A binder for this glutaredoxin domain-containing protein has to satisfy a chemically mixed surface. Nonpolar side chains that gain from burial lie beside charged groups and exposed loop backbone, which give up water at a cost unless they find new polar partners. All structures and outcomes described here are computed predictions, untested by experiment.

Target sequence: MQHVKIVVYTTPTCPYCKKAKNYFKQLGLKFKEYDVSKDQKAAERMYKKSGQLGVPVIEIGNQIVVGFDKAKIDRLLGIN

Starting binder, a 90-residue minibinder: SSLEEEFERIFREALRHADEDSESYFAHFLVPLANGHVSRAIRSLRRHARRARNPRLRRALRRLAELFRRRGDEINPARMARRLARIFRQ

This is the structural model for those sequences.
């Protein structure tokens, strides 16, 4: 059972958002997705947590990853 | 450009009359705008205007939404969002 919470902030037209989601699927990890183009509370959370206006923004536990930064994601997941 | 300056001028007017709810609402329009979703950004501005208690804020937000509707295709949305965000963060 997965113990780390993963959130991905996305839009429908975001290629790197698709890459991030596919990567988590390949790892067998569950994640919550928020479409920030229509979900205003999610847009606010993304901006306040990351300082970023652009997607993807990824939460892993209490850590923020800006963009699809695979190296940082791997470190945070303990994959090395 | 003079068009980008007009967007900024109207946004500064909105900021001048912003209330305690405005910070959250500005993110609601800036994020979709930055990601190329201009129609959703316009809807967010109009929603903010409907909630605005200050008539000057309401008018500025409506003017901004209308300028995006009329002339939004003449600007780069992501660039405009970054310019407005810099103003907002000052």
């Amino acid at each position: 059972m997965q113990h780390v919470k993963i959130v991905v902030y996305t839009t429908p037209t975001c290629p790197y958002c698709k890459k991030a989601k596919n990567y988590f699927k390949q790892l067998g990890l569950k994640f919550k997705e928020y479409d920030v183009s229509k979900d205003q509370k999610a847009a606010e959370r993304m901006y306040k947590k990351s300082g970023q206006l652009g997607v993807p923004v990824i939460e892993i536990g209490n850590q923020i990853v800006v963009g699809f930064d695979k190296a940082k994601i791997d470190r945070l997941l303990g994959i090395n | 450009s003079s068009l980008e300056e007009e967007f900024e001028r109207i946004f500064r007017e909105a900021l001048r009359h912003a209330d305690e709810d405005s910070e959250s609402y500005f993110a609601h329009f800036l994020v979709p705008l930055a990601n190329g979703h201009v129609s959703r950004a316009i809807r967010s501005l109009r929603r903010h205007a409907r909630r605005a208690r200050n008539p000057r804020l309401r008018r500025a937000l409506r003017r901004l939404a209308e300028l995006f509707r009329r002339r939004g295709d003449e600007i780069n949305p992501a660039r405009m969002a970054r310019r407005l965000a810099r103003i907002f963060r000052q």

The binder approaches mainly through its second helix, with further contacts from the following loop and helices 3 and 5. Each candidate is made from, and compared with, the working design, the best one so far.

## Candidate 1: H28L

The H28L variant shows poorer predicted binding. In helix 2, the binder's His28 rests against target Gln40 and hydrogen-bonds to Glu44. Leucine cannot form that bond and may be poorly suited to such polar neighbours, although the variant yields no reliable bound structure in which to check this.

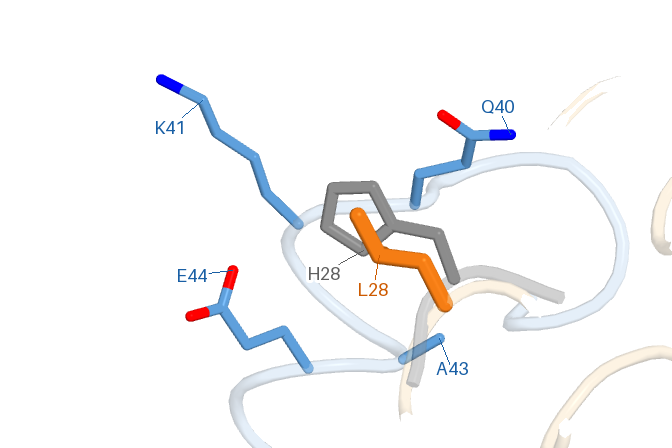
H28L near target Gln40, Ala43 and Glu44, with the old side chain in gray, the new in orange and target residues in blue. Only one of the repeated predictions is pictured each time, with dashes for its possible hydrogen bonds; the description keeps to bonds found in a majority of the models.

## Candidate 2: S24V/V31I

In the working design, S24V/V31I seems unfavorable to predicted binding. Binder Ser24 hydrogen-bonds to target Glu44, while Val31 nestles among the target's Val36, Ala43, Met46 and Leu53. One mutation removes a hydroxyl and the other may crowd a nonpolar pocket. The complex cannot be placed with confidence, and their effects remain unseparated.

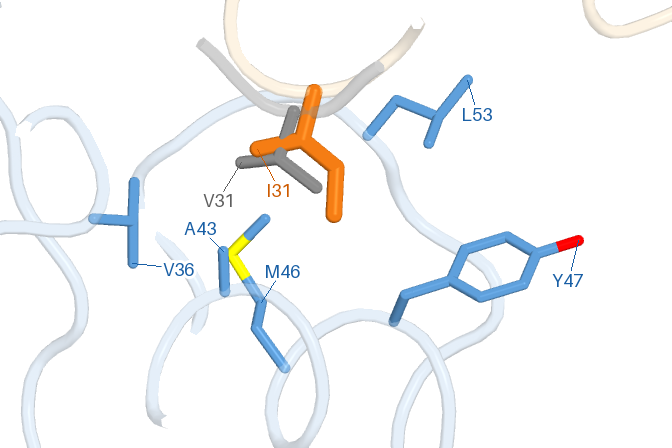
V31I among target Val36, Ala43, Met46 and Leu53.

## Candidate 3: R40Q

R40Q leaves the binder's modelled hold neither tighter nor looser. Arg40, in binder helix 3, lies against target Ser37 and Lys38, whereas glutamine retains only Ser37. The Lys38 contact apparently contributes little, perhaps because it brings two positive side chains together.

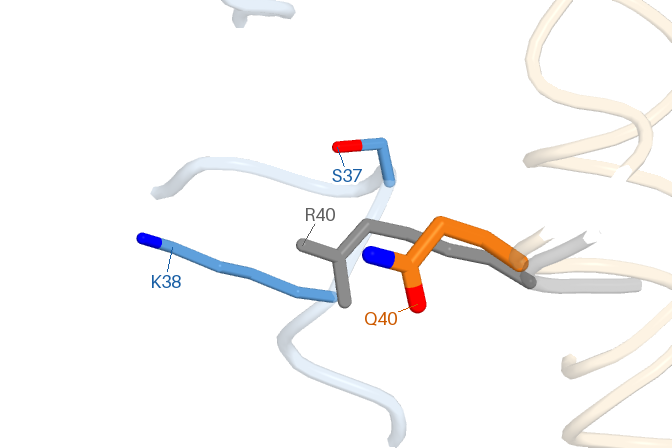
R40Q beside target Ser37 and Lys38.

## Candidate 4: N35G

N35G gives a loss in predicted affinity. At the end of helix 2, the binder's Asn35 touches target Thr11 and hydrogen-bonds to the backbone of Leu53 and Val55. Glycine has no side chain to make these bonds, a likely cause of the loss, though no dependable binding geometry emerges.

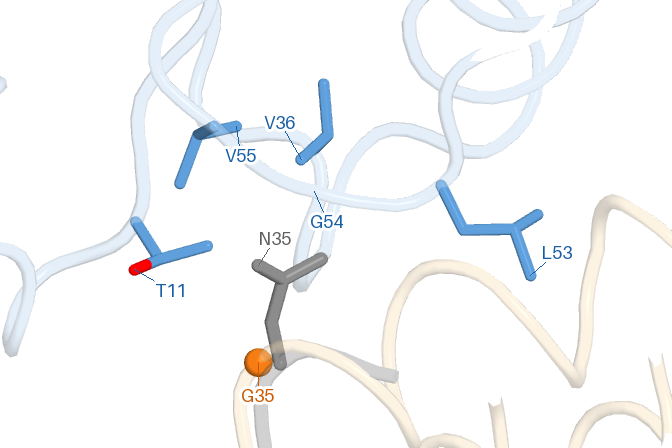
N35G beside target Thr11, Leu53 and Val55.

## Candidate 5: P32N

After P32N, the binder is predicted to hold the target far more tightly. Pro32, within binder helix 2, only grazes target Val36 and Ser37. Asparagine settles against Ser37 and hydrogen-bonds to its backbone, and removing proline may also let the helix adopt a more regular shape.

The surrounding contacts rearrange. Binder Ser24 now hydrogen-bonds to target Gln40, Tyr25 leans on the same residue, and Glu23 approaches the like-charged Glu44. Meanwhile, binder His28 loses its bond to Glu44, and Ala27 and His37 part from target Tyr47 and Ser37, respectively. The benefit may therefore extend beyond one new bond. P32N is carried into the working design.

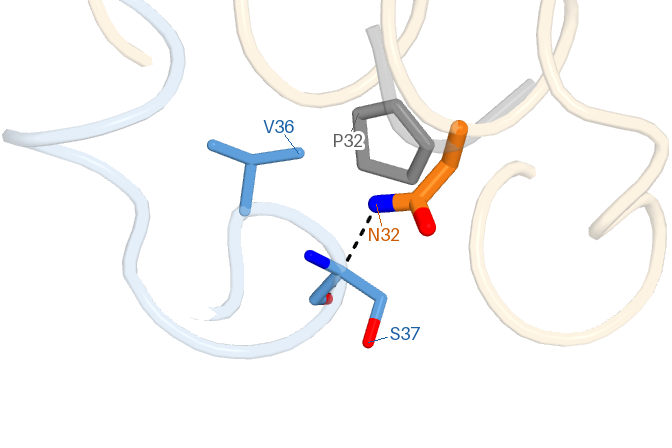
P32N beside target Val36 and Ser37.

## Candidate 6: S24P/R40E

The computed outcome of S24P/R40E is negative for binding. Proline at binder position 24 trades the hydrogen bond to target Gln40 for packing against Gln40 and Glu44. Glutamate at binder position 40 removes a like-charge pairing with target Lys38 but touches only Ser37, forming no salt bridge. Binder Asn32 also loses its backbone bond to Ser37, and His28 its contact with Lys38. This pair alone cannot show which mutation is responsible.

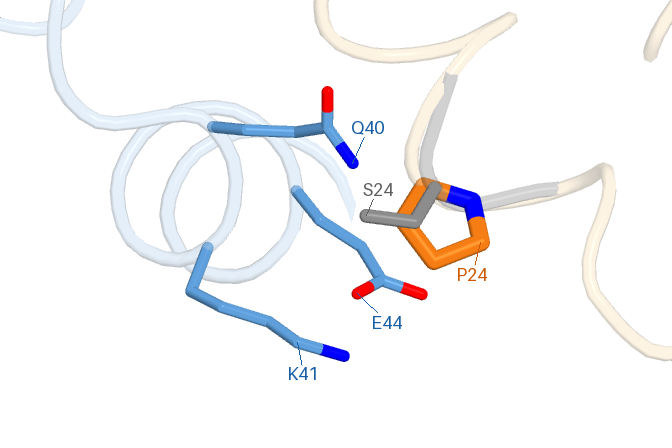
S24P beside target Gln40, Lys41 and Glu44.

## Candidate 7: S24P

The S24P variant shows weaker modelled binding. The binder's proline again lies against target Gln40 and Glu44, and this packing apparently fails to repay the lost serine hydrogen bond to Gln40. S24P could thus account for the preceding result without R40E.

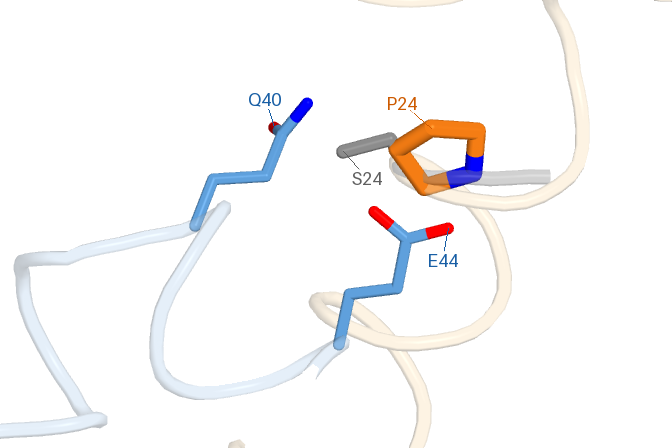
S24P against target Gln40 and Glu44.

## Candidate 8: V31S

V31S appears unfavorable to computed binding. Serine at binder position 31 still touches target Leu53 and gains a hydrogen bond to its backbone, but gives up valine's contacts with Val36, Ala43 and Met46. Filling this nonpolar pocket seems to be worth more than the added polar bond.

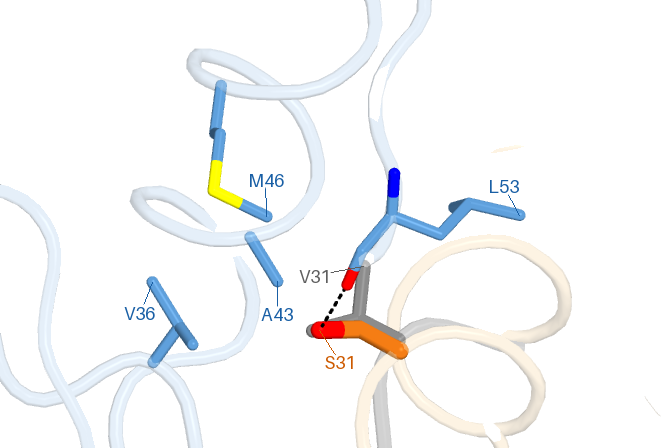
V31S among target Val36, Ala43, Met46 and Leu53.

## Candidate 9: E23K/N35S

With E23K/N35S, the predicted hold is far looser. Lysine at binder position 23 removes the like-charge pairing with target Glu44 but hardly reaches that residue. Serine at position 35 loses the bonds to the target's Leu53 and Val55 backbone and merely brushes Thr11 and Thr13. Binder His28 also loses its bond to the Val36 backbone and its contact with Lys38, so the disturbance spreads along the helix.

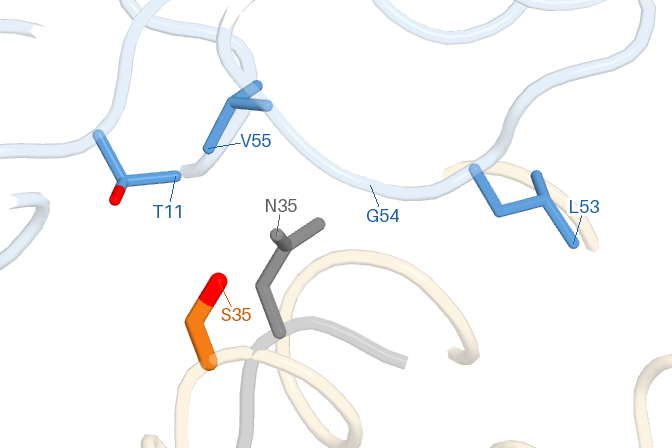
N35S beside target Thr11, Leu53 and Val55.

## Candidate 10: E23T/Y25R

E23T/Y25R brings a large loss in predicted affinity. The binder's Thr23 scarcely meets target Glu44, while Arg25 lies against Gln40 as tyrosine did. Binder His28 again loses its links to target Val36 and Lys38. The modest contact changes at the mutated positions do not explain so large an effect, and neither mutation can be singled out.

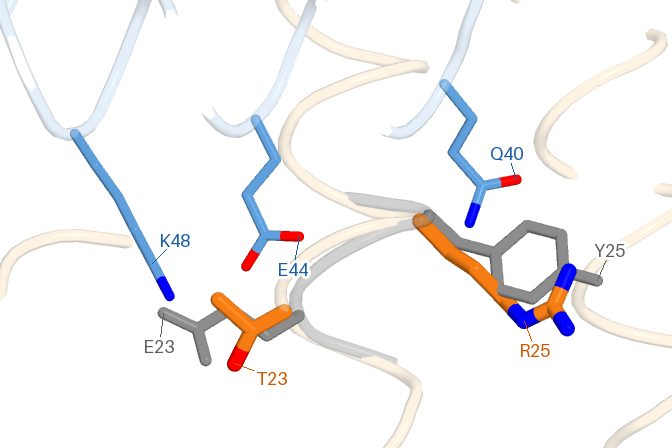
E23T/Y25R near target Gln40, Glu44 and Lys48.

## Candidate 11: N35S

After N35S, the binder is expected to hold on more loosely. Serine seems too short to bridge the backbone of target Leu53 and Val55, and binder His28 once more loses Val36 and Lys38. Together with N35G, this points to a need for asparagine's reach and amide group. The loss is smaller than with E23K/N35S, suggesting that E23K adds a penalty in that pair.

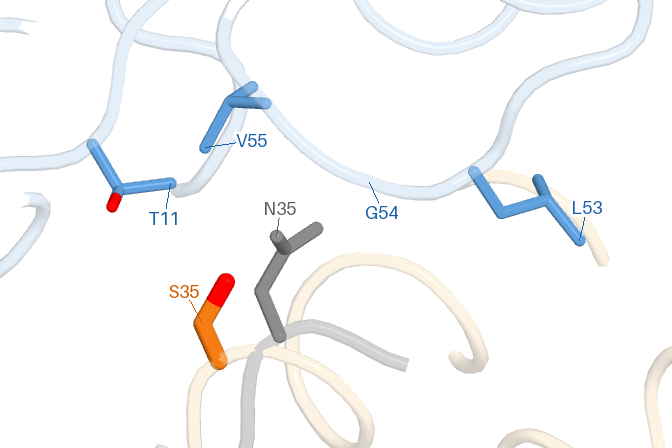
N35S near target Thr11 and the Leu53 to Val55 loop.

## Candidate 12: L30E/F88Y

For L30E/F88Y, the computed effect on binding is strongly negative. Binder Leu30 covers target Leu53, which glutamate barely reaches. Phe88, in binder helix 5, rests on target Tyr47, whereas tyrosine keeps no stable target contact. Binder His28 also leaves Ala43. Both mutations add polarity to hydrophobic contacts, a plausible cause, but their individual shares are unknown.

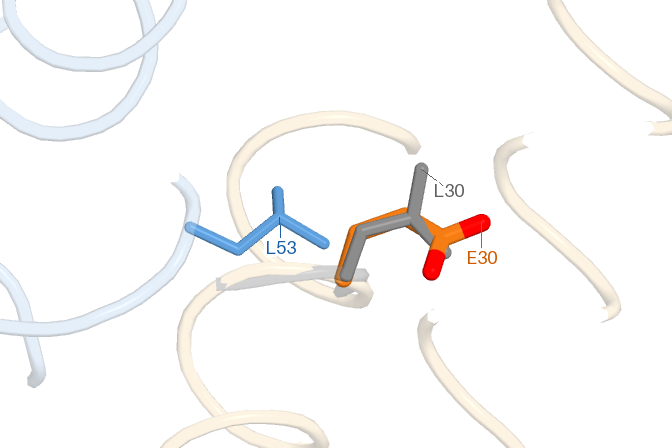
L30E beside target Leu53.

## Candidate 13: E23W/N32D

The E23W/N32D variant shows much poorer predicted binding, with no trustworthy model of the complex. Tryptophan adds bulk at binder position 23, near target Glu44. Aspartate at position 32 keeps asparagine's shape but lacks its side-chain donor, which could remove the bond to the target's Ser37 backbone. Either or both may be responsible.

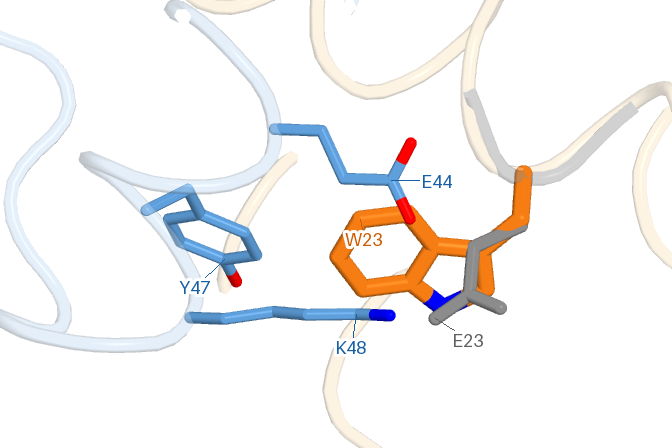
E23W near target Glu44, Tyr47 and Lys48.

## Candidate 14: A85I

A85I seems highly unfavorable to modelled binding. Ala85, in binder helix 5, makes only glancing contact with target Tyr47 and Leu53. Isoleucine packs against Leu53, as Phe88 now does, but binder Ala27 loses target Glu44 and His28 loses Lys38 and Ala43. The extra bulk may push helix 2 out of its seat.

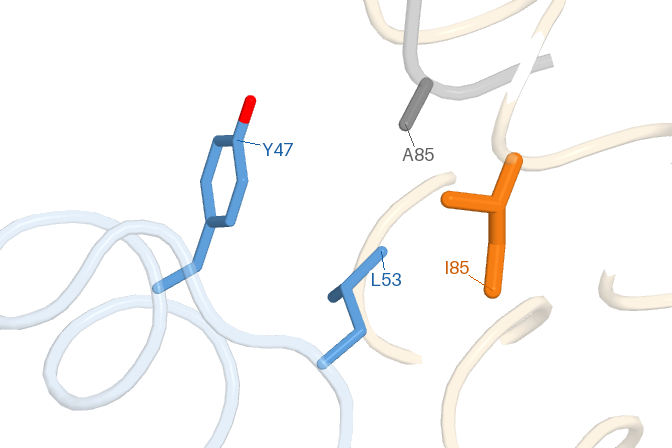
A85I beside target Tyr47 and Leu53.

## Candidate 15: S24P/A27I

S24P/A27I makes the predicted hold tighter. Binder Pro24 again exchanges a hydrogen bond for packing against target Gln40 and Glu44. At position 27, alanine touches only Glu44, while isoleucine also reaches the ring of target Tyr47. Since S24P alone is unfavorable in the same background, the gain probably comes from this added nonpolar contact, although A27I is not tested without proline. Both mutations enter the working design.

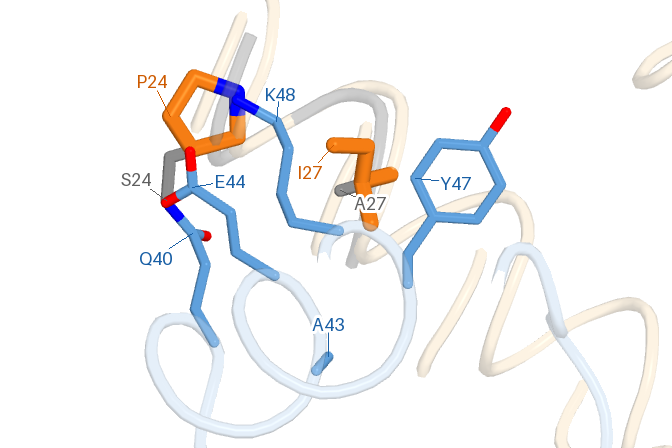
S24P/A27I along target Gln40, Glu44 and Tyr47.

## Candidate 16: E23D/L30I

E23D/L30I produces a loss in computed affinity. In the working design, binder Glu23 now forms a salt bridge with target Lys48 while remaining close to Glu44. The shorter aspartate makes no lasting contact. Binder Ile30 still meets target Leu53, and His28 loses Lys38. The broken salt bridge is a plausible cause, but the altered shape at position 30 may also matter.

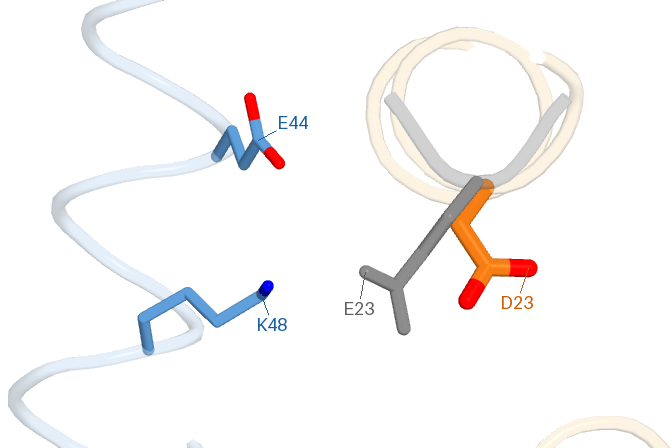
E23D near target Glu44 and Lys48.

## Candidate 17: R40Q

After R40Q, the binder is predicted to hold on about as tightly as before. Glutamine only skims target Ser37 and Lys38, where the binder's arginine packs against both. A neutral result in two backgrounds suggests that these contacts are peripheral. Arg40 is retained.

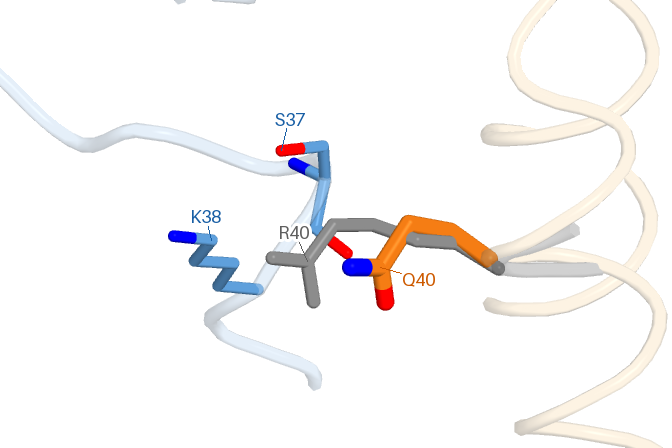
R40Q near target Ser37 and Lys38.

## What the target asks of a binder

The best design overall carries S24P/A27I/P32N. Its interface is modelled with confidence, and its predicted binding is far better than that of the starting binder.

Final sequence: SSLEEEFERIFREALRHADEDSEPYFIHFLVNLANGHVSRAIRSLRRHARRARNPRLRRALRRLAELFRRRGDEINPARMARRLARIFRQ

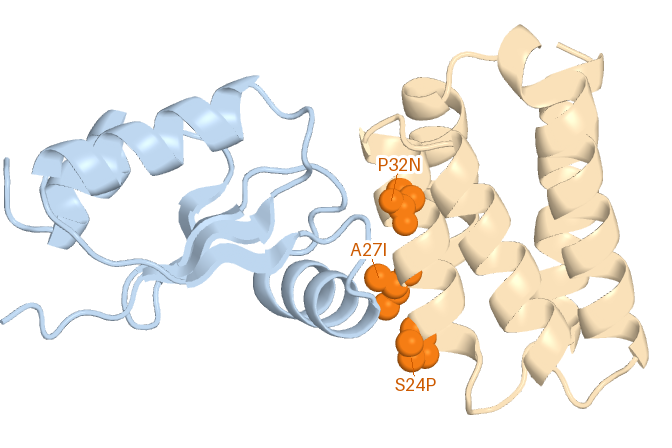
The final complex, with the target in pale blue, the binder in pale orange and side chains that differ from the start as orange spheres.

The predictions favor a helix that combines fitted nonpolar packing with hydrogen bonds to the target's loop backbone. Binder Val31 fills the pocket formed by target Val36, Ala43, Met46 and Leu53. Beside it, binder Leu30 and Ala34 cover Leu53, while Ile27 and Phe88 meet Tyr47. Neutral amides suit binder positions 32 and 35, where Asn32 bonds to the backbone of target Ser37 and Asn35 to that of Leu53 and Val55. Binder His28 adds bonds to the backbone of target Val36 and Ser37.

At the rim, binder Glu23 reaches target Lys48, and every candidate replacing it fares worse, though always with a second mutation present. Binder position 40 accepts arginine or glutamine, and Pro24 is supported only alongside Ile27. The predictions argue against proline at binder position 32, leucine at 28, a small polar residue at 31, a shorter side chain at 35 and added bulk at 85.